# Side-chain changes in a nanobody against a glyoxalase family protein

Target, a glyoxalase family protein from Actinomycetota: MNDSGSSRSTVQGPPEDGLDINIDTDTAVALPPAPASGVGCRFPGRSAPGGATATLASMVFLQLTTIIVDDYDEAIHFFTHALGFELVEDSPAQSNDGRPKRWVVVRPPDAETGILLARADGDRQVSAIGDQHAGRVGFFLQVEDFESRYAHMRDAGVEFLTDPRTETYGRFVVFRDIAGNRWDLIEPVSPA

Starting nanobody, numbered sequentially like the target: EVQLVESGGGLVQPGGSLRLSCVGSGRTSSIYYTGWYRQAPGQEPEFLARIRSGGKTLYADSVKGRFTISRDLAKSTVYLQMDYLKPEDTAVYYCNARDDLSGELAWGQGTQVTVSS

Backbone model:
Amino acid sequence: MNDSGSSRSTVQGPPEDGLDINIDTDTAVALPPAPASGVGCRFPGRSAPGGATATLASMVFLQLTTIIVDDYDEAIHFFTHALGFELVEDSPAQSNDGRPKRWVVVRPPDAETGILLARADGDRQVSAIGDQHAGRVGFFLQVEDFESRYAHMRDAGVEFLTDPRTETYGRFVVFRDIAGNRWDLIEPVSPA
Amino acid sequence: EVQLVESGGGLVQPGGSLRLSCVGSGRTSSIYYTGWYRQAPGQEPEFLARIRSGGKTLYADSVKGRFTISRDLAKSTVYLQMDYLKPEDTAVYYCNARDDLSGELAWGQGTQVTVSS
């Protein structure tokens, strides 16, 4: 079988597009300066000089995951208006060859992990838009008050792939984000 | 299961146009997207365009403005209109489709496009 709907390359070499170059030269840690707030590990975890056991545990977390998008502003609108995420960062950036880029992070309120919204750069990345997980559900969004959240998302025009259903771990429904990736919206069942 | 058959390839002079067709059969109602790729001899496969079940289109930068993807839902057919063709567009063109229920990716057999004077 050929590609899974996204480009793949077996050739080793530097990419011609500026994405890898931007990441490598400008953001070795893939993050801008420390966020103002909203990181689950508050300043005590950051300011602790790696000494305390609790501080070490609180400093290890998944900081960002990336969603490849075709347009920054459409993606920001989707995540903030339809999903209720906060726009944490939207800063100018450039590739090494001077092409403009943006560093855009959205995050659920009070969450530690954010989403980097990265505009596709080059045909390999364009082919990945909406297909980053090869057709699987790639994200799981936990909410309270499933019915209210579901109704809001429907009113905002979110595409739902299933009807809501109840499973052993909660109630959920599958939806697509603006890029086309599959998500579960989940309200957990309280422990028995 | 979805089966895909491409047609419309052939020989065309530089600057010319072709329209490729990708006809689907079988369980086409669960297709999330249909897309076009090409592969020239000695090259990696190259993404060209994709149309999703809601009608949204995506294009590779290399073909934007020259290629147009469209569909006819009644005929289960997706088209690739290729304008202002260049010798470097010479390749075998494939369509594929992602099934929303199974997650599987189906491919056609390919159709040859040759752009030569």

All structures and outcomes below were computed rather than measured, and real binding may differ.

## Arg98→Asn

Predicted affinity fell with Arg98→Asn in CDR3. The arginine had formed a salt bridge with target Asp131 and lain against Ala134, hydrogen-bonding to its backbone. The mutant could not be placed reliably, probably because asparagine lacks both the charge and the reach.

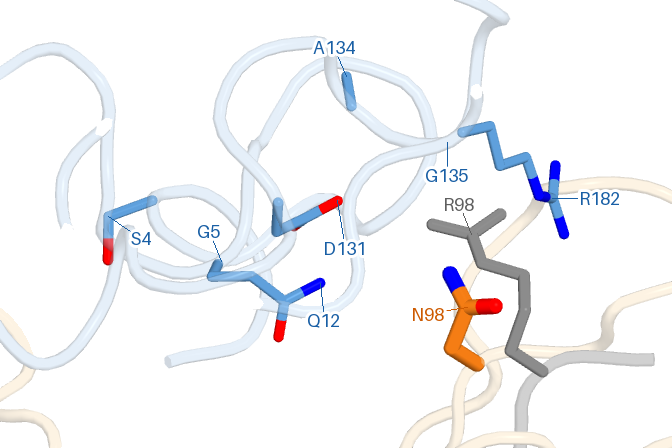
Arg98→Asn near Asp131 and Ala134, with the old side chain gray, the new one orange and target residues blue. Here and below, any dashes link polar atoms that lie close in one sampled model; the text goes by what most predictions agree on, which may be fewer bonds.

## Leu105→Asn

Leu105→Asn, also in CDR3, was computed to be unfavorable. The leucine had made no persistent contact with the target, and the mutant's binding mode was uncertain, so the contacts did not explain the result.

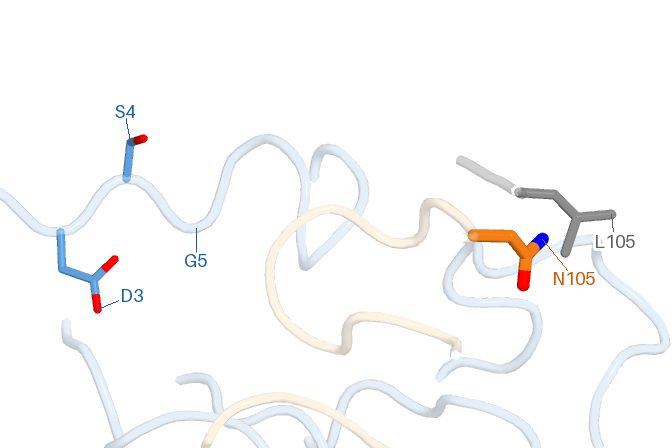
Leu105→Asn with target Asp3, Ser4 and Gly5.

## Arg50→His

In CDR2, Arg50→His was predicted to weaken binding. Arginine had hydrogen-bonded to the target backbone at Ser127 and Ile129. No dependable complex emerged with histidine, which may be too short to reach those groups.

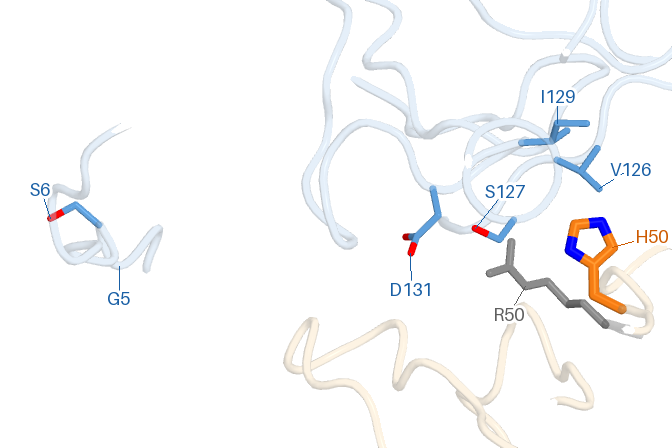
Arg50→His near target Ser127 and Ile129.

## Tyr32→Gln, Tyr59→Gln and Arg98→Trp

Computed binding went down with Tyr32→Gln, Tyr59→Gln and Arg98→Trp together, and the mutant's placement was unresolved. In CDR1, Tyr32 had rested against target Arg176 and hydrogen-bonded to it and to the Gly180 backbone, whereas Tyr59 in CDR2 had only grazed Val126. Tryptophan could not replace the salt bridge to target Asp131, but no single change could be blamed.

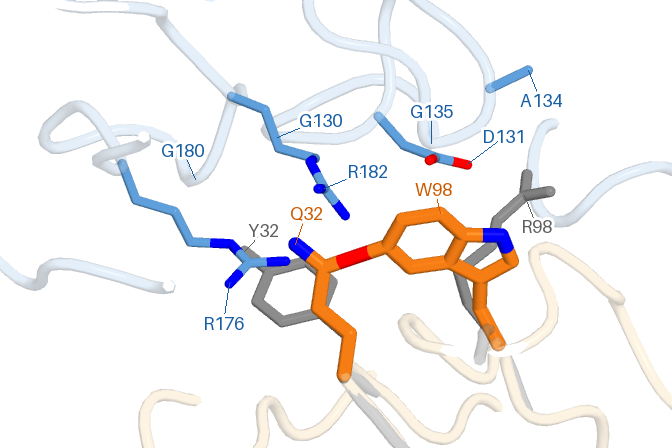
Arg98→Trp and Tyr32→Gln near target Asp131 and Arg176, with the mutant laid onto the earlier design's pose.

## Tyr33→Phe

Predicted affinity rose with Tyr33→Phe in CDR1, and this mutant became the current lead. The ring stayed against target Asp131 but lost its hydrogen bond to that residue. The nanobody shifted, and its Ser62 also stopped bonding to target Asp123. These losses did not explain the gain, but they suggested that the hydroxyl was dispensable.

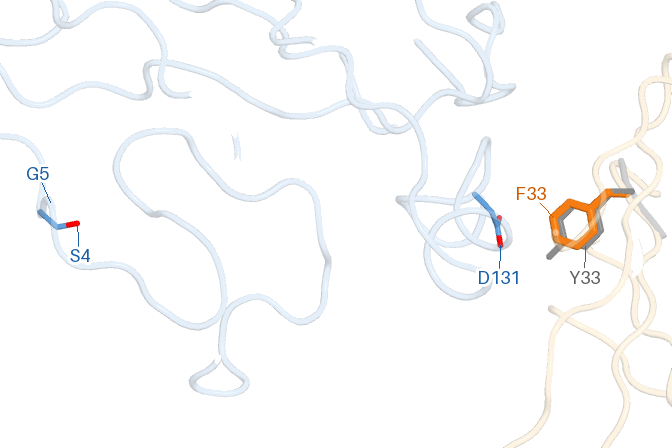
Tyr33→Phe beside target Asp131.

## Tyr32→Leu

Tyr32→Leu was predicted to weaken binding greatly. In the current lead, tyrosine lay against target Arg176 and Gly180 and hydrogen-bonded to the Gly180 backbone. The mutant had no well-defined position on the target, perhaps because a purely aliphatic side chain suited this polar patch poorly.

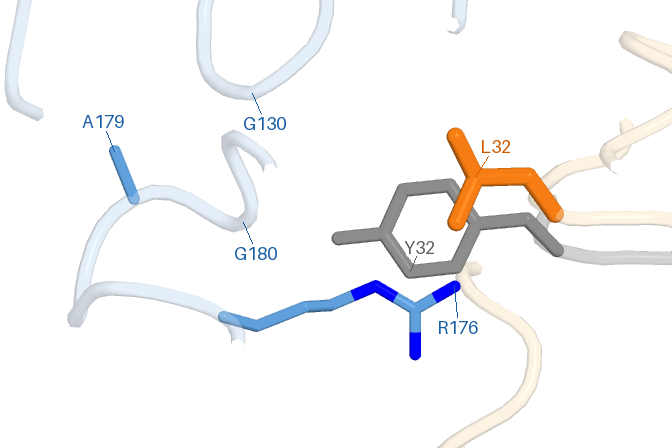
Tyr32→Leu near target Arg176 and Gly180.

## Tyr32→Asn

With Tyr32→Asn, computed binding went up sharply, making this the current lead. Asparagine gave up the tyrosine's Gly180 contacts and only brushed target Glu159 and Arg176, so the benefit probably came from the accompanying repositioning.

Nanobody Arg52 gained a salt bridge to target Asp70, Ser53 a hydrogen bond to Glu159, and Phe33 a contact with Gly130. Nanobody Glu46 also escaped the like charge of target Asp123. In exchange, Arg50 lost its packing against target Ser127, and Asp100 its salt bridge to target Arg182.

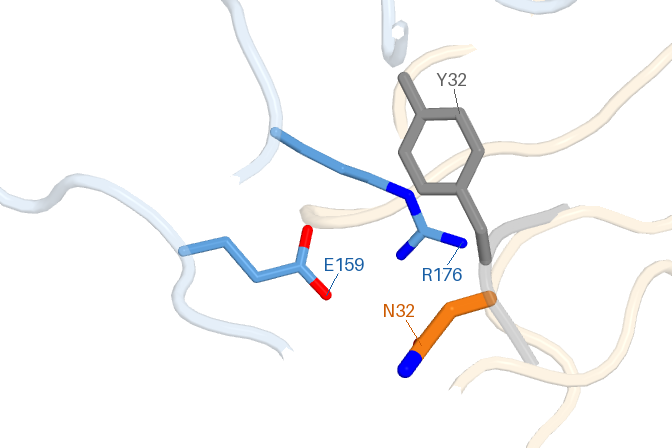
Tyr32→Asn near target Glu159 and Arg176, with the old binder laid onto the new pose.

## Arg50→Lys, Arg52→Gln and Leu58→Phe

The CDR2 combination of Arg50→Lys, Arg52→Gln and Leu58→Phe was computed to be favorable, and all three changes were carried forward. Arg50 had by then been bonding to the target backbone only at Ser127, whereas lysine also reached Ile129 and nestled against Ser127. Gln52 kept the hydrogen bond to the target's Ala179 backbone but gave up the Asp70 salt bridge. Phe58 covered target Asp70, Val126 and Ile129, as leucine had.

The pose moved again, bringing Asn32 against target Arg176 with a hydrogen bond. Phe33 left target Gly130, and Ser53 lost its bonds to target Glu159 and Arg176. The individual contributions could not be separated.

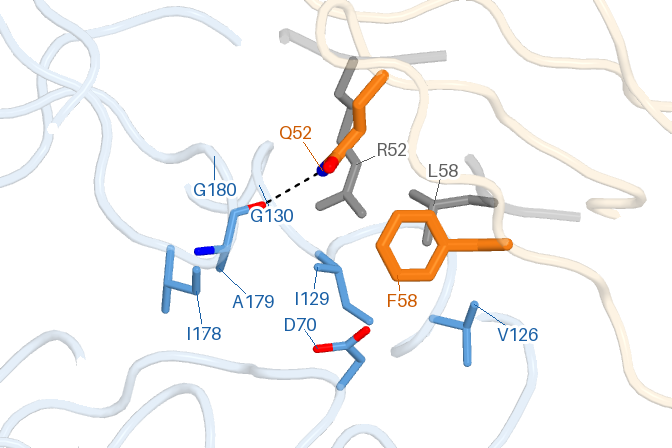
Leu58→Phe and Arg52→Gln near target Asp70, Val126, Ile129 and Ala179.

## Lys50→Arg, Gln52→Thr and Gly103→Asn

Predicted affinity fell steeply with Lys50→Arg, Gln52→Thr and Gly103→Asn, and the complex could not be modelled with confidence. Lys50 and Gln52 had both bonded to the target backbone, while Gly103 in CDR3 had just skimmed target Ala134 and Gly135. Arginine had worked at position 50 before, so the shorter threonine or the bulkier asparagine may have contributed, though neither was tested alone.

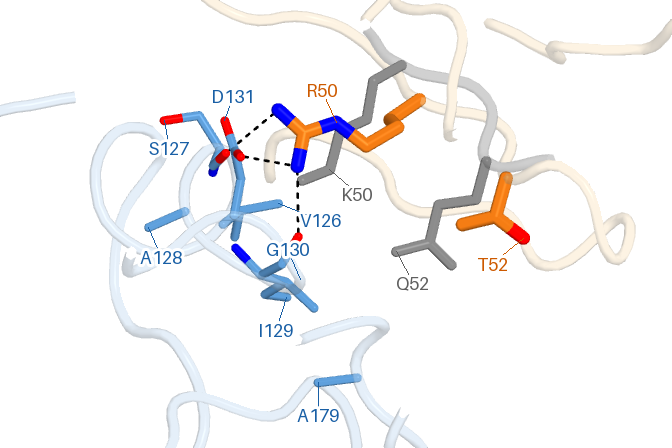
Lys50→Arg and Gln52→Thr near target Ser127, Ile129 and Ala179.

## Phe33→Trp

Phe33→Trp left predicted affinity essentially unchanged, and phenylalanine was retained. In a shifted pose, tryptophan kept the contact with target Asp131 and added a hydrogen bond to it. As with tyrosine, that bond brought no evident advantage.

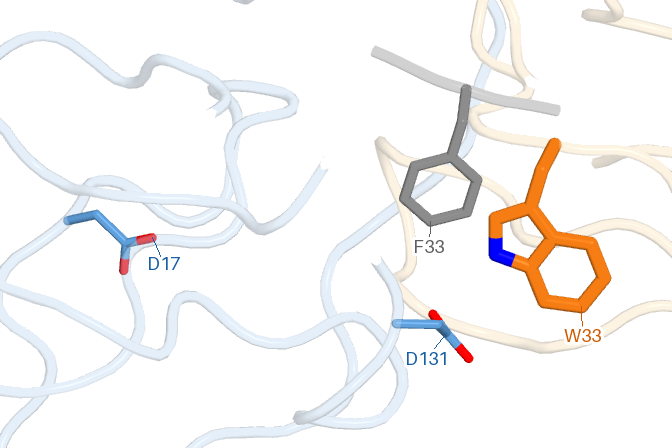
Phe33→Trp with target Asp131 and Asp17.

## Phe33→Arg

Phe33→Arg was computed to be highly unfavorable. Rather than pairing with target Asp131, where the ring had sat, arginine bonded to the Gly130 backbone and lay against the like-charged Arg176. As the nanobody moved, Asn32 lost its hold on target Arg176. New hydrogen bonds from Gln52 to the target's Ile129 backbone and from Ser53 to target Glu159 apparently did not offset this loss and the likely repulsion.

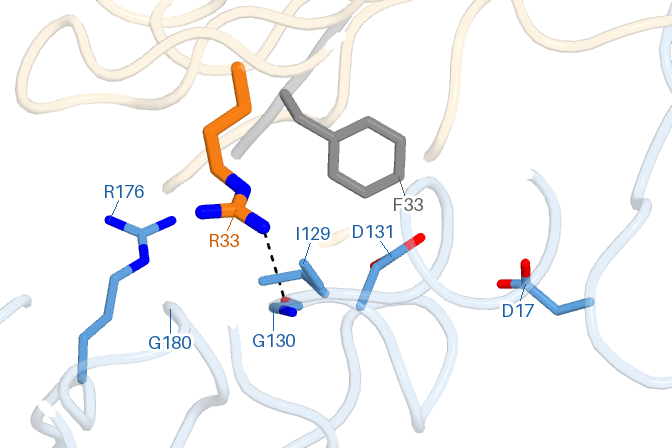
Phe33→Arg among target Gly130, Asp131 and Arg176.

## Phe33→Met

Computed binding went down with Phe33→Met. The pose shifted, yet methionine still touched target Asp131, so no lost contact accounted for the decline. A flat, rigid ring may fit there better than a flexible chain.

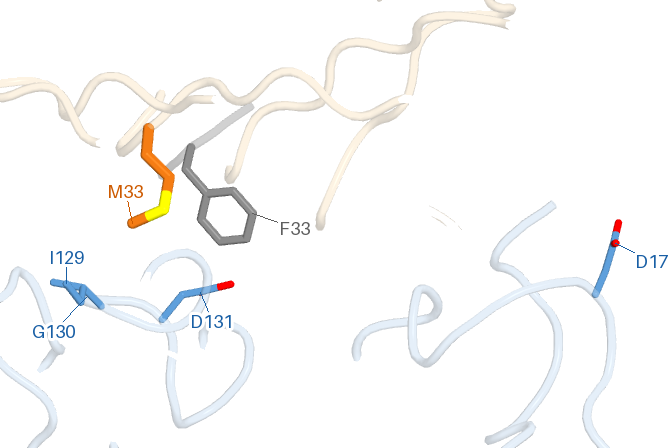
Phe33→Met near target Gly130 and Asp131.

## Gly103→Leu

Gly103→Leu lowered predicted affinity. Glycine had made only glancing contact with target Ala134 and Gly135, whereas leucine pressed against Gly135 and the nanobody moved. The added bulk, or the loss of glycine's backbone freedom, may have outweighed the closer contact.

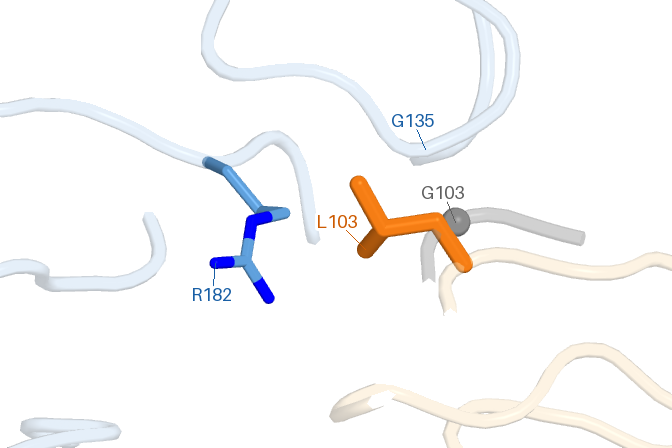
Gly103→Leu with target Gly135 and Arg182.

## Arg98→Gln

Arg98→Gln was predicted to weaken binding. A neutral hydrogen bond replaced the salt bridge to target Asp131, and the contacts with Ala134 and Gly135 disappeared. In the altered pose, Ser53 bonded to target Arg176, but Asn32 no longer rested against it. As with asparagine at position 98, the result pointed to a need for length and positive charge.

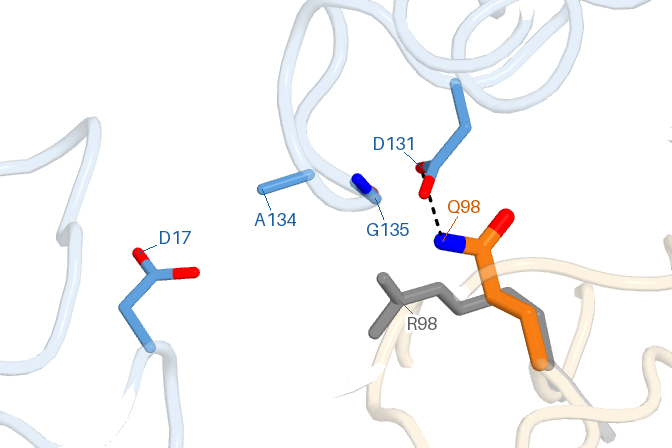
Arg98→Gln near target Asp131, Ala134 and Gly135.

## Lys50→Leu

Lys50→Leu caused a large fall in predicted affinity and left the binding mode undetermined. Leucine's side chain could not donate the hydrogen bonds that lysine had made to the target backbone at Ser127 and Ile129. Together with the histidine mutant, this suggested that the site required a long donor.

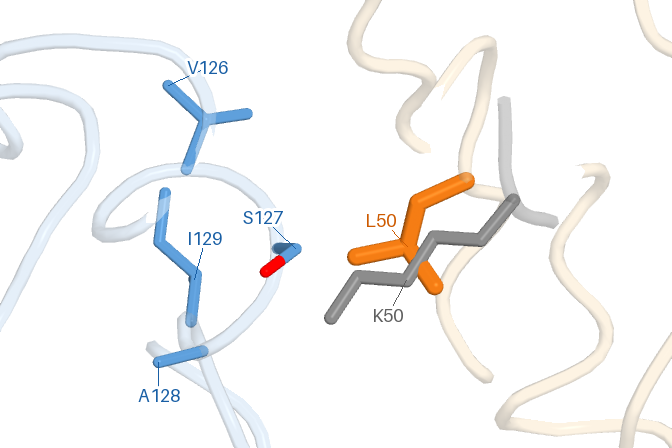
Lys50→Leu near target Ser127 and Ile129.

## The final design and the target's preferences

The best design carried Tyr32→Asn, Tyr33→Phe, Arg50→Lys, Arg52→Gln and Leu58→Phe. Its interface was modelled with confidence, and its predicted binding was far stronger than at the start.

Final sequence: EVQLVESGGGLVQPGGSLRLSCVGSGRTSSINFTGWYRQAPGQEPEFLAKIQSGGKTFYADSVKGRFTISRDLAKSTVYLQMDYLKPEDTAVYYCNARDDLSGELAWGQGTQVTVSS

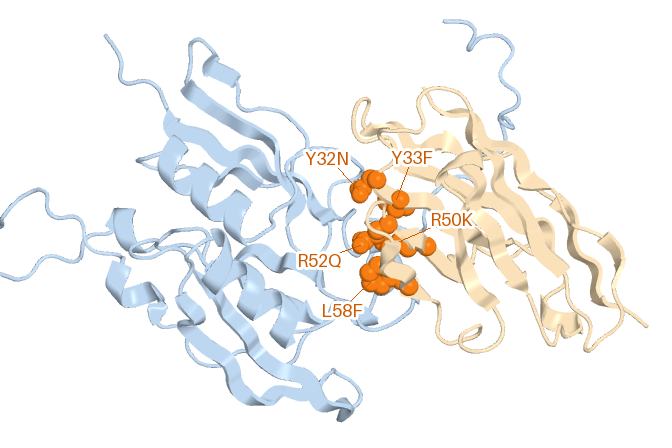
The final complex, with the target pale blue, the nanobody pale orange and the changed side chains as orange spheres.

The predictions favored long, positively charged donors facing the target's stretch from Ser127 to Gly135: lysine or arginine at nanobody position 50 for the backbone, and arginine at 98 for Asp131. They also favored an aromatic ring at 33 against Asp131, either phenylalanine or tryptophan, and the small, polar asparagine at 32 beside target Arg176.

Other contacts supported the modelled interface but were not tested individually. Nanobody Phe47 and Phe58 covered the region around target Val126, and Gln52 bonded to the Ala179 backbone. Nanobody Lys56 paired with target Asp70 and Glu74, and Asp100 with target Arg176. In the framework, Ala60 and Asp61 met target Asp123, despite the aspartates' like charges, and Trp107 met target Pro14.

The predictions disfavored shorter or neutral side chains at nanobody positions 50 and 98, leucine at 32, arginine or methionine at 33, added bulk at 103, and asparagine at 105.